Designing a minibinder against a DUF424 domain-containing protein

The site posed a problem of mixed chemistry. Aliphatic and aromatic side chains, which favor burial, lay among hydroxyl and charged groups, which give up water at a cost unless they find new partners. A binder had to accommodate both across a surface built largely of strands.

The target was a DUF424 domain-containing protein from Candidatus Marsarchaeota: MNNNLSAQVYMKTHNINGKFIITLCDKELFENMNMRNKLKLNTNYFGGEIVDVDFALDNIKIGDFVTLVGPTVVKQALRRGLIKKRAIIHIAKNIEYAEVYNL

The starting design was an 89-residue minibinder: MSKKKSLKDEAYVFEGISILVRIFEAENVAKITFVVKTEESVEEAKKKVKKILEELQKKYPDKLLLVAIWILDKDGNLYFDFYSIPPLN

This is the structural model for those sequences.
Amino acid sequence: MNNNLSAQVYMKTHNINGKFIITLCDKELFENMNMRNKLKLNTNYFGGEIVDVDFALDNIKIGDFVTLVGPTVVKQALRRGLIKKRAIIHIAKNIEYAEVYNL
Amino acid sequence: MSKKKSLKDEAYVFEGISILVRIFEAENVAKITFVVKTEESVEEAKKKVKKILEELQKKYPDKLLLVAIWILDKDGNLYFDFYSIPPLN
Repeated sequence: MNNNLSAQVYMKTHNINGKFIITLCDKELFENMNMRNKLKLNTNYFGGEIVDVDFALDNIKIGDFVTLVGPTVVKQALRRGLIKKRAIIHIAKNIEYAEVYNL
Repeated sequence: MSKKKSLKDEAYVFEGISILVRIFEAENVAKITFVVKTEESVEEAKKKVKKILEELQKKYPDKLLLVAIWILDKDGNLYFDFYSIPPLN
């Protein structure tokens, strides 16, 4: 069942030296990988509220720097034209990373 | 492409560490991303990154550094860390 319209992400916001930073991480990636000890994310940076991916991506324009982790959020950002395909960093199997700069 | 582009993206490799440096002059920010695949311990990998960061801090002493670090160790564990380093000046 691959319905990306129902997909969820963890969304967290930060203010670092006056820069508004938003982090998005696929919900299943955050929960399953941390629980299996193969992915160790900095939970001070990722985490926050669980929201639908569409809601998250509709609202990232308020962030100066936006960090995206996971195949679902990255694919949806690509489909929306928020990132280019060549800007996607494939860190490991099912760990895709991209950044959006709204400056 | 309506946004002002990053003035300079530098991508290079040093001692097996992939480094992307992106400079945002108007915001006075250097965004630095490390991707490290290491046969050594995670702590040895972090020491190497710290040394590179000290050099980058000297190169960009007036900029806020936003640092993202991915480390893949020999057992397949993937670590991510993020922090900021204030300007020296």

All structures and binding outcomes here were computed, and none was measured in an experiment. Each step made substitutions in the parent, meaning the best binder up to that point, and was compared with it.

Step 1. With Lys3→Tyr and Asp75→Tyr present, the binder's predicted hold on the target stayed about the same. Both positions lay in loops. Tyr3 lost the lysine's glancing contact with the target's C-terminus, and Tyr75 only grazed target Lys38, where aspartate had made a backbone hydrogen bond. The parent was retained.

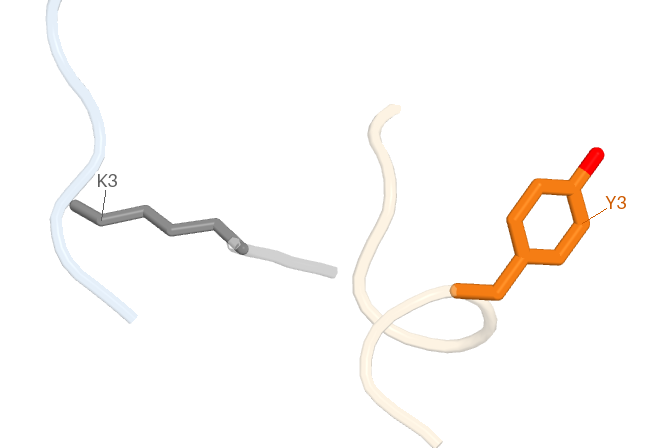
Binder Lys3→Tyr, with the old binder laid onto the new pose, shows the old side chain in gray and the new in orange; target residues, otherwise blue, are too distant to appear. Each close-up shows one of several predicted models, with close polar atoms joined by dashes; the text counts only contacts that most of the models share.

Step 2. Consider Ala68→Glu, which improved predicted binding. On strand 4, alanine had scarcely reached target Tyr97, whereas glutamate lay against target Tyr45 and Tyr97 and hydrogen-bonded to both and to Thr67. Satisfying these hydroxyls apparently outweighed the like charge of nearby target Glu99. This variant became the parent.

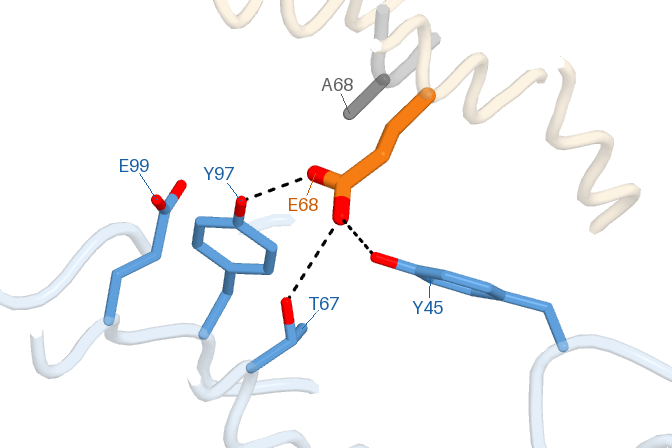
Binder Ala68→Glu is shown with target Tyr45, Thr67, Tyr97 and Glu99.

Step 3. The Glu27→Phe variant was expected to bind on par with the parent. This loop residue exchanged contact with target Leu103 for contact with Lys19, Asp64 and Phe65, while binder Phe24 also lost Leu103. Gains and losses seemed to cancel, and Glu27 stayed.

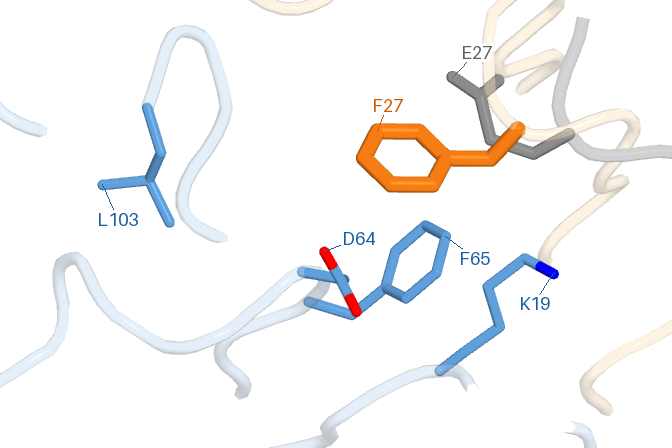
Binder Glu27→Phe is shown with target Lys19, Asp64, Phe65 and Leu103.

Step 4. Leu64→Lys was predicted to leave the binder less able to bind. Either side chain on strand 4 rested against target Asn17, so the local contact explained little. Elsewhere, binder Thr33 lost its hydrogen bond to target Tyr97, which may have contributed. Leucine was kept.

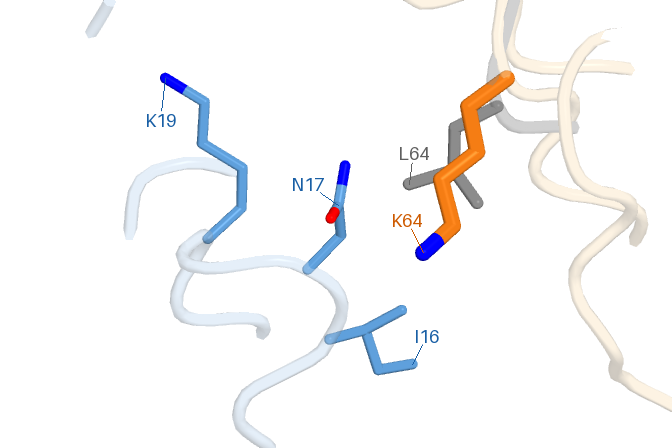
Binder Leu64→Lys is shown with target Ile16, Asn17 and Lys19.

Step 5. With Val13→Glu and Lys31→Met in place, the modelled grip was essentially unchanged. Position 13, on strand 1, made no lasting target contact in either form. On strand 3, methionine gave up a salt bridge to target Glu99 and a hydrogen bond to Thr67 but met Phe65, perhaps in compensation. Neither substitution was kept.

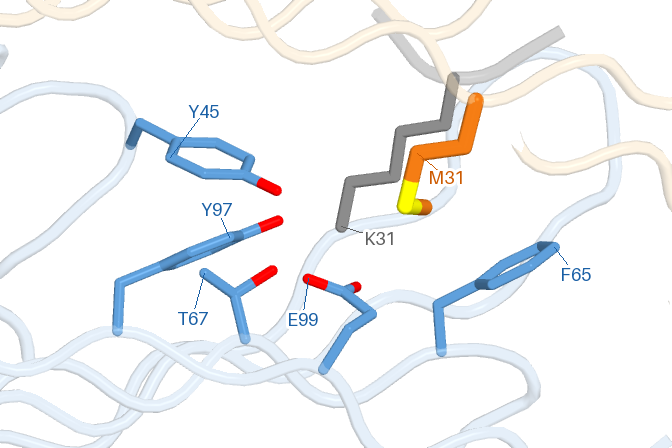
Binder Lys31→Met is shown with target Phe65, Thr67 and Glu99.

Step 6. Consider Lys3→Ser with Leu78→Asp, which together greatly improved predicted binding. Ser3 had no steady partner. On strand 5, Leu78 had leaned on target Ile95, whereas aspartate formed a salt bridge with target Arg36 and a backbone hydrogen bond to Lys38, plausibly suiting that basic loop. Farther away, binder Lys5 and Arg22 gained hydrogen bonds to the target backbone at Leu103 and Ala87, respectively. Both substitutions entered the new parent.

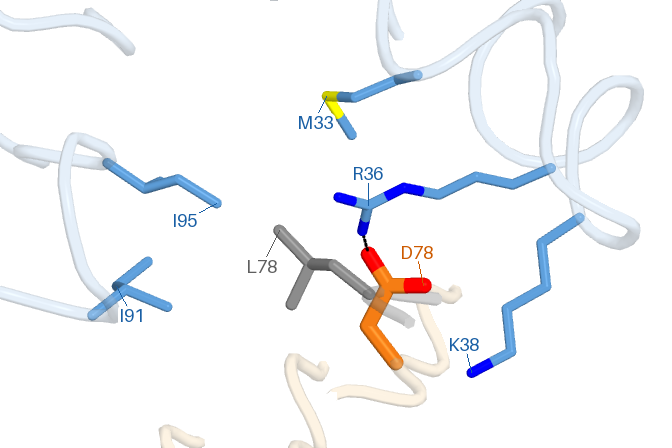
Binder Leu78→Asp is shown with target Arg36, Lys38 and Ile95.

Step 7. The Leu20→Phe variant showed computed binding comparable to the parent's. Both side chains reached from strand 2 to target Ile89, and binder Val35 lost its own contact with that residue. The larger ring offered no evident advantage and was not adopted.

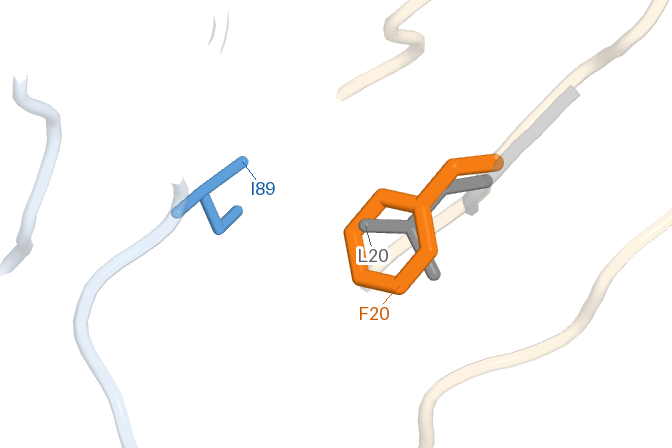
Binder Leu20→Phe is shown with target Ile89.

Step 8. Lys37→Leu with Leu66→Met was predicted to leave the binder far less able to bind. In the parent, Lys37 on strand 3 had skimmed target His90 and Ile91, while Leu66 on strand 4 nestled among target Ile16, Ile21 and Phe65. The variant could not be placed reliably, so its contacts offered no explanation and neither substitution could be singled out. Both were dropped.

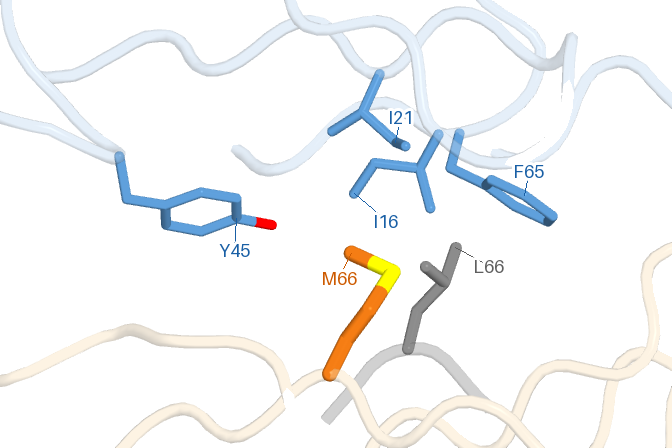
Binder Leu66→Met is shown with target Ile16, Ile21, Tyr45 and Phe65.

Step 9. With Asp78→Leu present, the predicted hold loosened sharply. Leucine touched target Leu39 and Ile95 but could not replace the salt bridge to Arg36, and binder Lys5 lost its bond to target Leu103. Because Ser3 remained, this reversal isolated position 78 and pointed to aspartate as the source of the gain in step 6. Asp78 stayed.

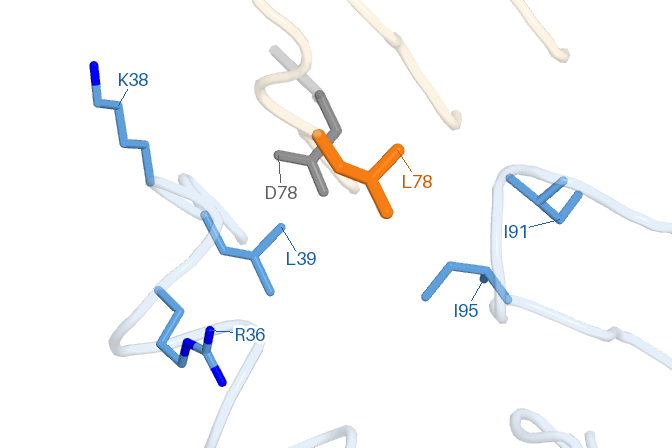
Binder Asp78→Leu is shown with target Arg36, Lys38, Leu39 and Ile95.

Step 10. Consider Tyr12→Phe, which worsened predicted binding. Neither ring on strand 1 touched the target consistently. Binder Arg22 and Val35 lost packing against target Ala87 and Ile89, respectively, but the contacts did not reveal how removing a hydroxyl caused this. Tyrosine was retained.

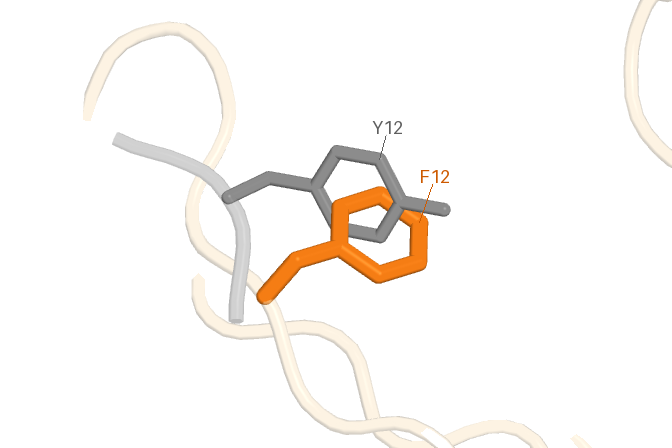
Binder Tyr12→Phe is shown with no target residue near enough to draw.

Step 11. The variant carrying Lys48→Arg and Asp78→Leu was expected to bind more weakly than the parent. Position 48, on the helix, remained off the interface. Leu78 contacted target Met33 and Ile95 and paired with the backbone of Lys38, but lacked the Arg36 salt bridge, the likely cost given step 9. The parent stood.

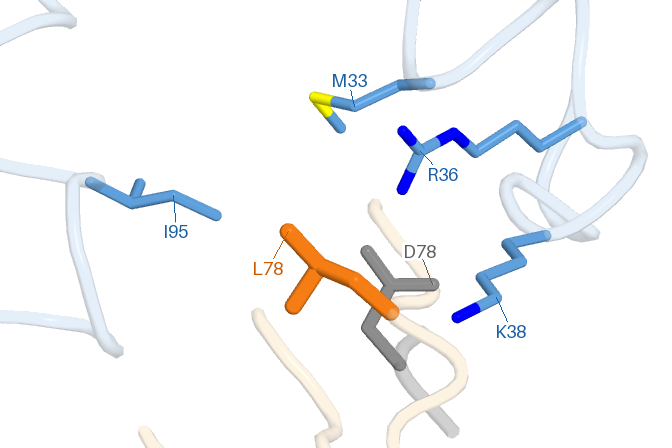
Binder Asp78→Leu is shown with target Met33, Arg36, Lys38 and Ile95.

Step 12. Lys31→Met with Lys48→Arg left the modelled binder much less able to bind, and was discarded. Arg48 again had no target partner, while Met31 still touched target Phe65 and Glu99 without the salt bridge. Methionine had been tolerated in step 5, so any penalty for losing that charge probably depended on the parent or the accompanying substitution.

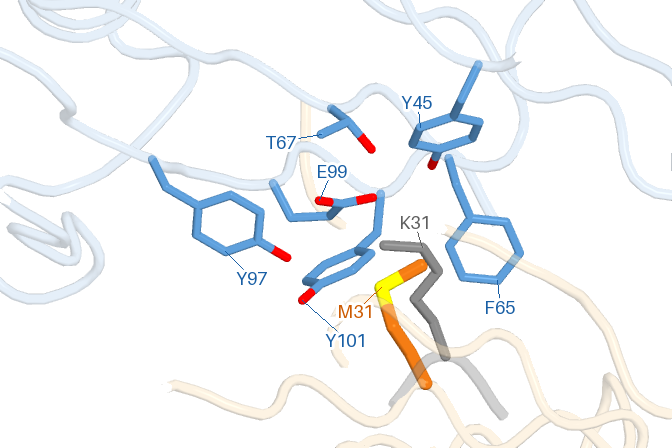
Binder Lys31→Met is shown with target Phe65, Tyr97, Glu99 and Tyr101.

Step 13. With Lys31→Tyr and Asp78→Leu in place, the computed hold loosened. Tyr31 hydrogen-bonded to target Thr67 and Glu99, and Leu78 paired with the target backbone at Lys38 and Lys40. Both positions lost their salt bridges, however, and the neutral bonds apparently did not make up the difference. Neither substitution was carried forward.

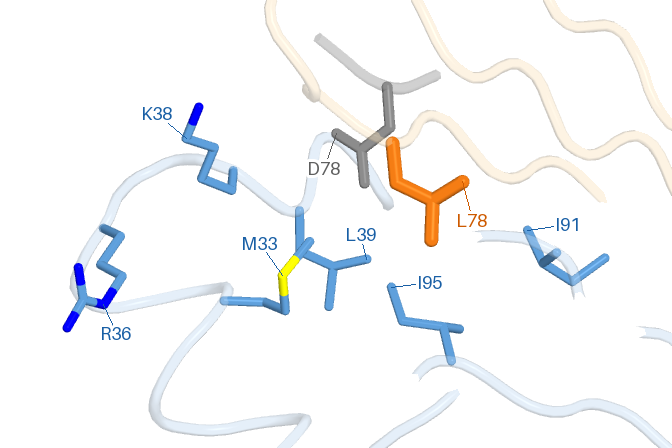
Binder Asp78→Leu is shown with target Arg36, Lys38, Leu39 and Ile95.

Step 14. Consider Arg22→Tyr with Val29→Met, which reduced predicted binding. On strand 2, tyrosine kept contact with target Ile89 but lost arginine's hydrogen bond to the Ala87 backbone. On strand 3, methionine met target Lys19 and Phe65 as valine had. The lost bond was a plausible cause, though it was not isolated, and the pair was dropped.

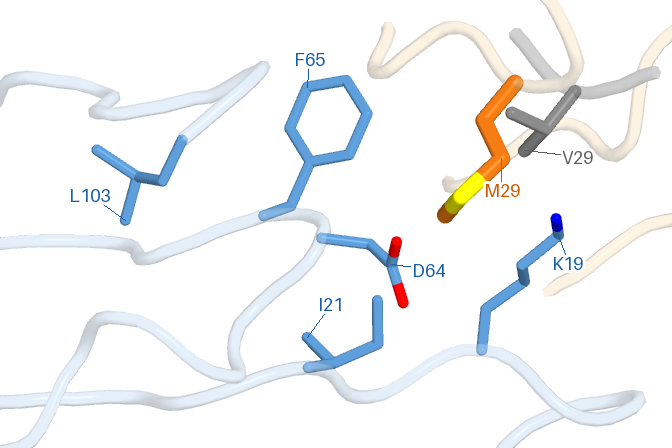
Binder Val29→Met is shown with target Lys19 and Phe65.

Step 15. The variant carrying Val29→Tyr and Asn77→Thr was predicted to bind less well than the parent. Tyr29 kept target Lys19 but lost Phe65, and binder Phe24 parted from target Phe65 and Leu103, suggesting that the bulky ring disturbed this cluster. Position 77, on strand 5, only brushed target Lys38 either way. The parent was unchanged.

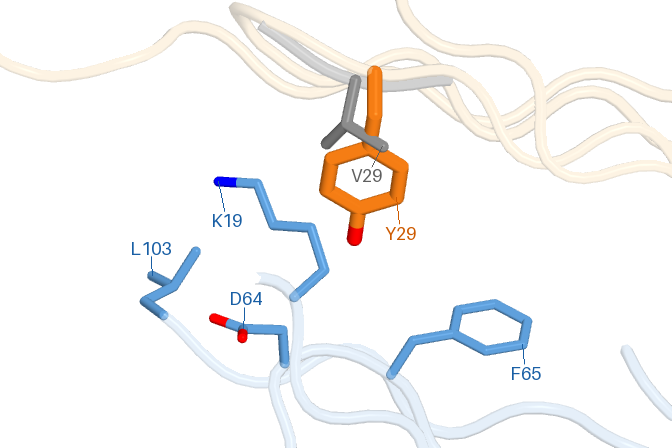
Binder Val29→Tyr is shown with target Lys19, Asp64, Phe65 and Leu103.

Step 16. Val29→Gly with Leu66→Ile was computed to leave the binder less able to bind. Glycine, having no side chain, gave up target Lys19 and Phe65, while isoleucine preserved leucine's contacts with target Ile16, Ile21 and Phe65. Either the gap or the altered branching could have mattered, and neither substitution was kept.

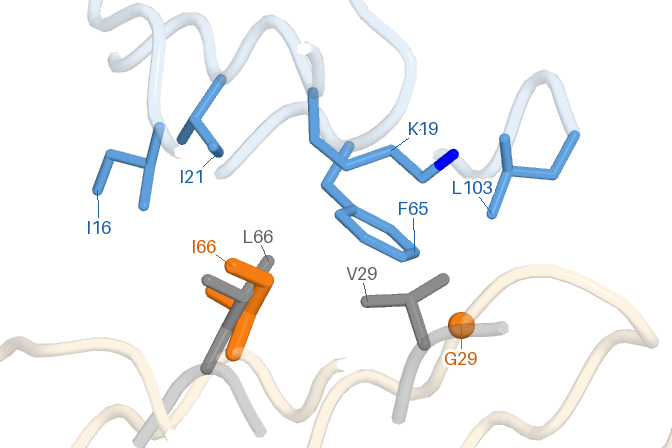
Binder Val29→Gly and Leu66→Ile are shown with target Ile16, Lys19, Ile21 and Phe65.

Step 17. With Lys31→Met and Leu64→Lys present, the predicted grip weakened greatly. Met31 retained target Phe65 but lost Glu99 altogether, and Lys64 gained contact with target Ile16 and a hydrogen bond to Asn17. Lys64 had already been unfavorable in step 4, and the missing salt bridge may have added to the cost. Both were rejected.

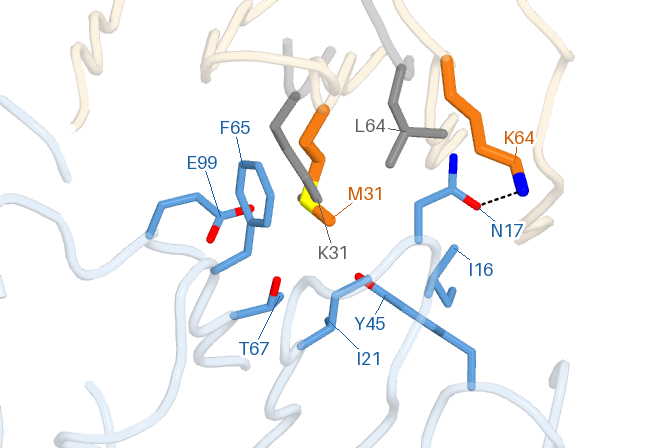
Binder Lys31→Met and Leu64→Lys are shown with target Ile16, Asn17, Phe65 and Glu99.

Step 18. Consider Phe82→Arg, which severely worsened predicted binding. On strand 5, phenylalanine had covered target Ile16, Ile21 and Tyr45. No dependable arrangement of the complex emerged with arginine, possibly because burying a charge against this largely nonpolar patch was too costly. Phe82 stayed.

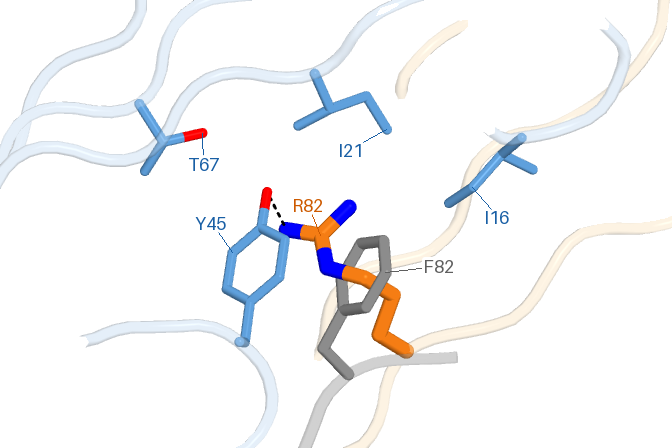
Binder Phe82→Arg is shown with target Ile16, Ile21, Tyr45 and Thr67.

Step 19. The variant carrying Leu20→Phe and Asp78→Leu was expected to bind far more weakly than the parent, and was set aside. Phe20 still met target Ile89, while Leu78 paired with the target backbone at Lys38 and Lys40 but forfeited Arg36. Taken with steps 7 and 9, this again implicated the loss of aspartate.

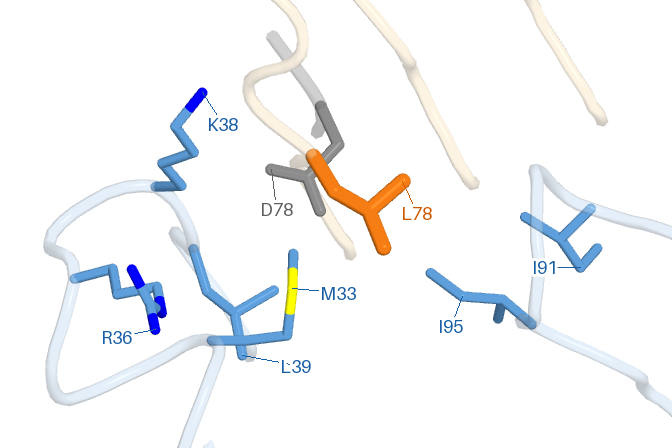
Binder Asp78→Leu is shown with target Met33, Arg36, Lys38 and Ile95.

The best design overall came from step 6 and carried Lys3→Ser, Ala68→Glu and Leu78→Asp. Its interface was modelled with confidence, and its predicted binding was far better than that of the starting design.

Final sequence: MSSKKSLKDEAYVFEGISILVRIFEAENVAKITFVVKTEESVEEAKKKVKKILEELQKKYPDKLLLVEIWILDKDGNDYFDFYSIPPLN

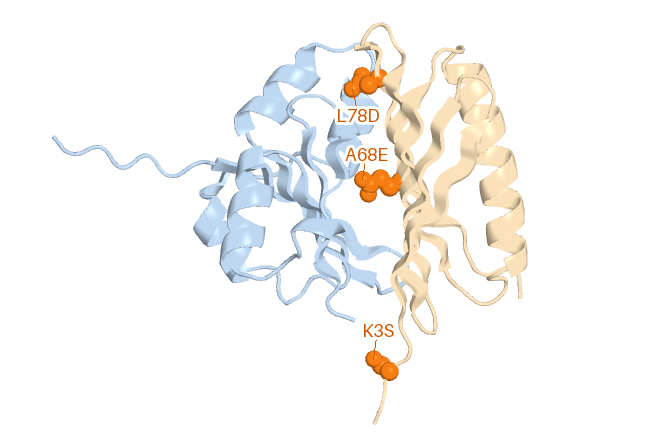
The final complex shows the target in pale blue and the binder in pale orange, with side chains changed from the start as orange spheres.

For this target, the predictions favored a largely hydrophobic sheet with a few well-placed charges. The clearest preferences were for binder Asp78, facing target Arg36, and binder Glu68, reaching target Tyr45 and Tyr97. With less direct support, they also favored binder Arg22 beside the backbone of target Ala87 and binder Lys31 opposite target Glu99.

The nonpolar contacts came from binder Phe82 and Leu66 over target Ile16 and Ile21, and from binder Phe24 and a compact Val29 around target Phe65. Binder Trp70 and Phe80 added aromatic surface near target Phe46, although neither was varied.

The predictions argued against leucine at binder position 78, arginine at 82, lysine at 64 and phenylalanine at 12. They also discouraged enlarging or removing the side chain at 29, though that evidence came only from paired substitutions.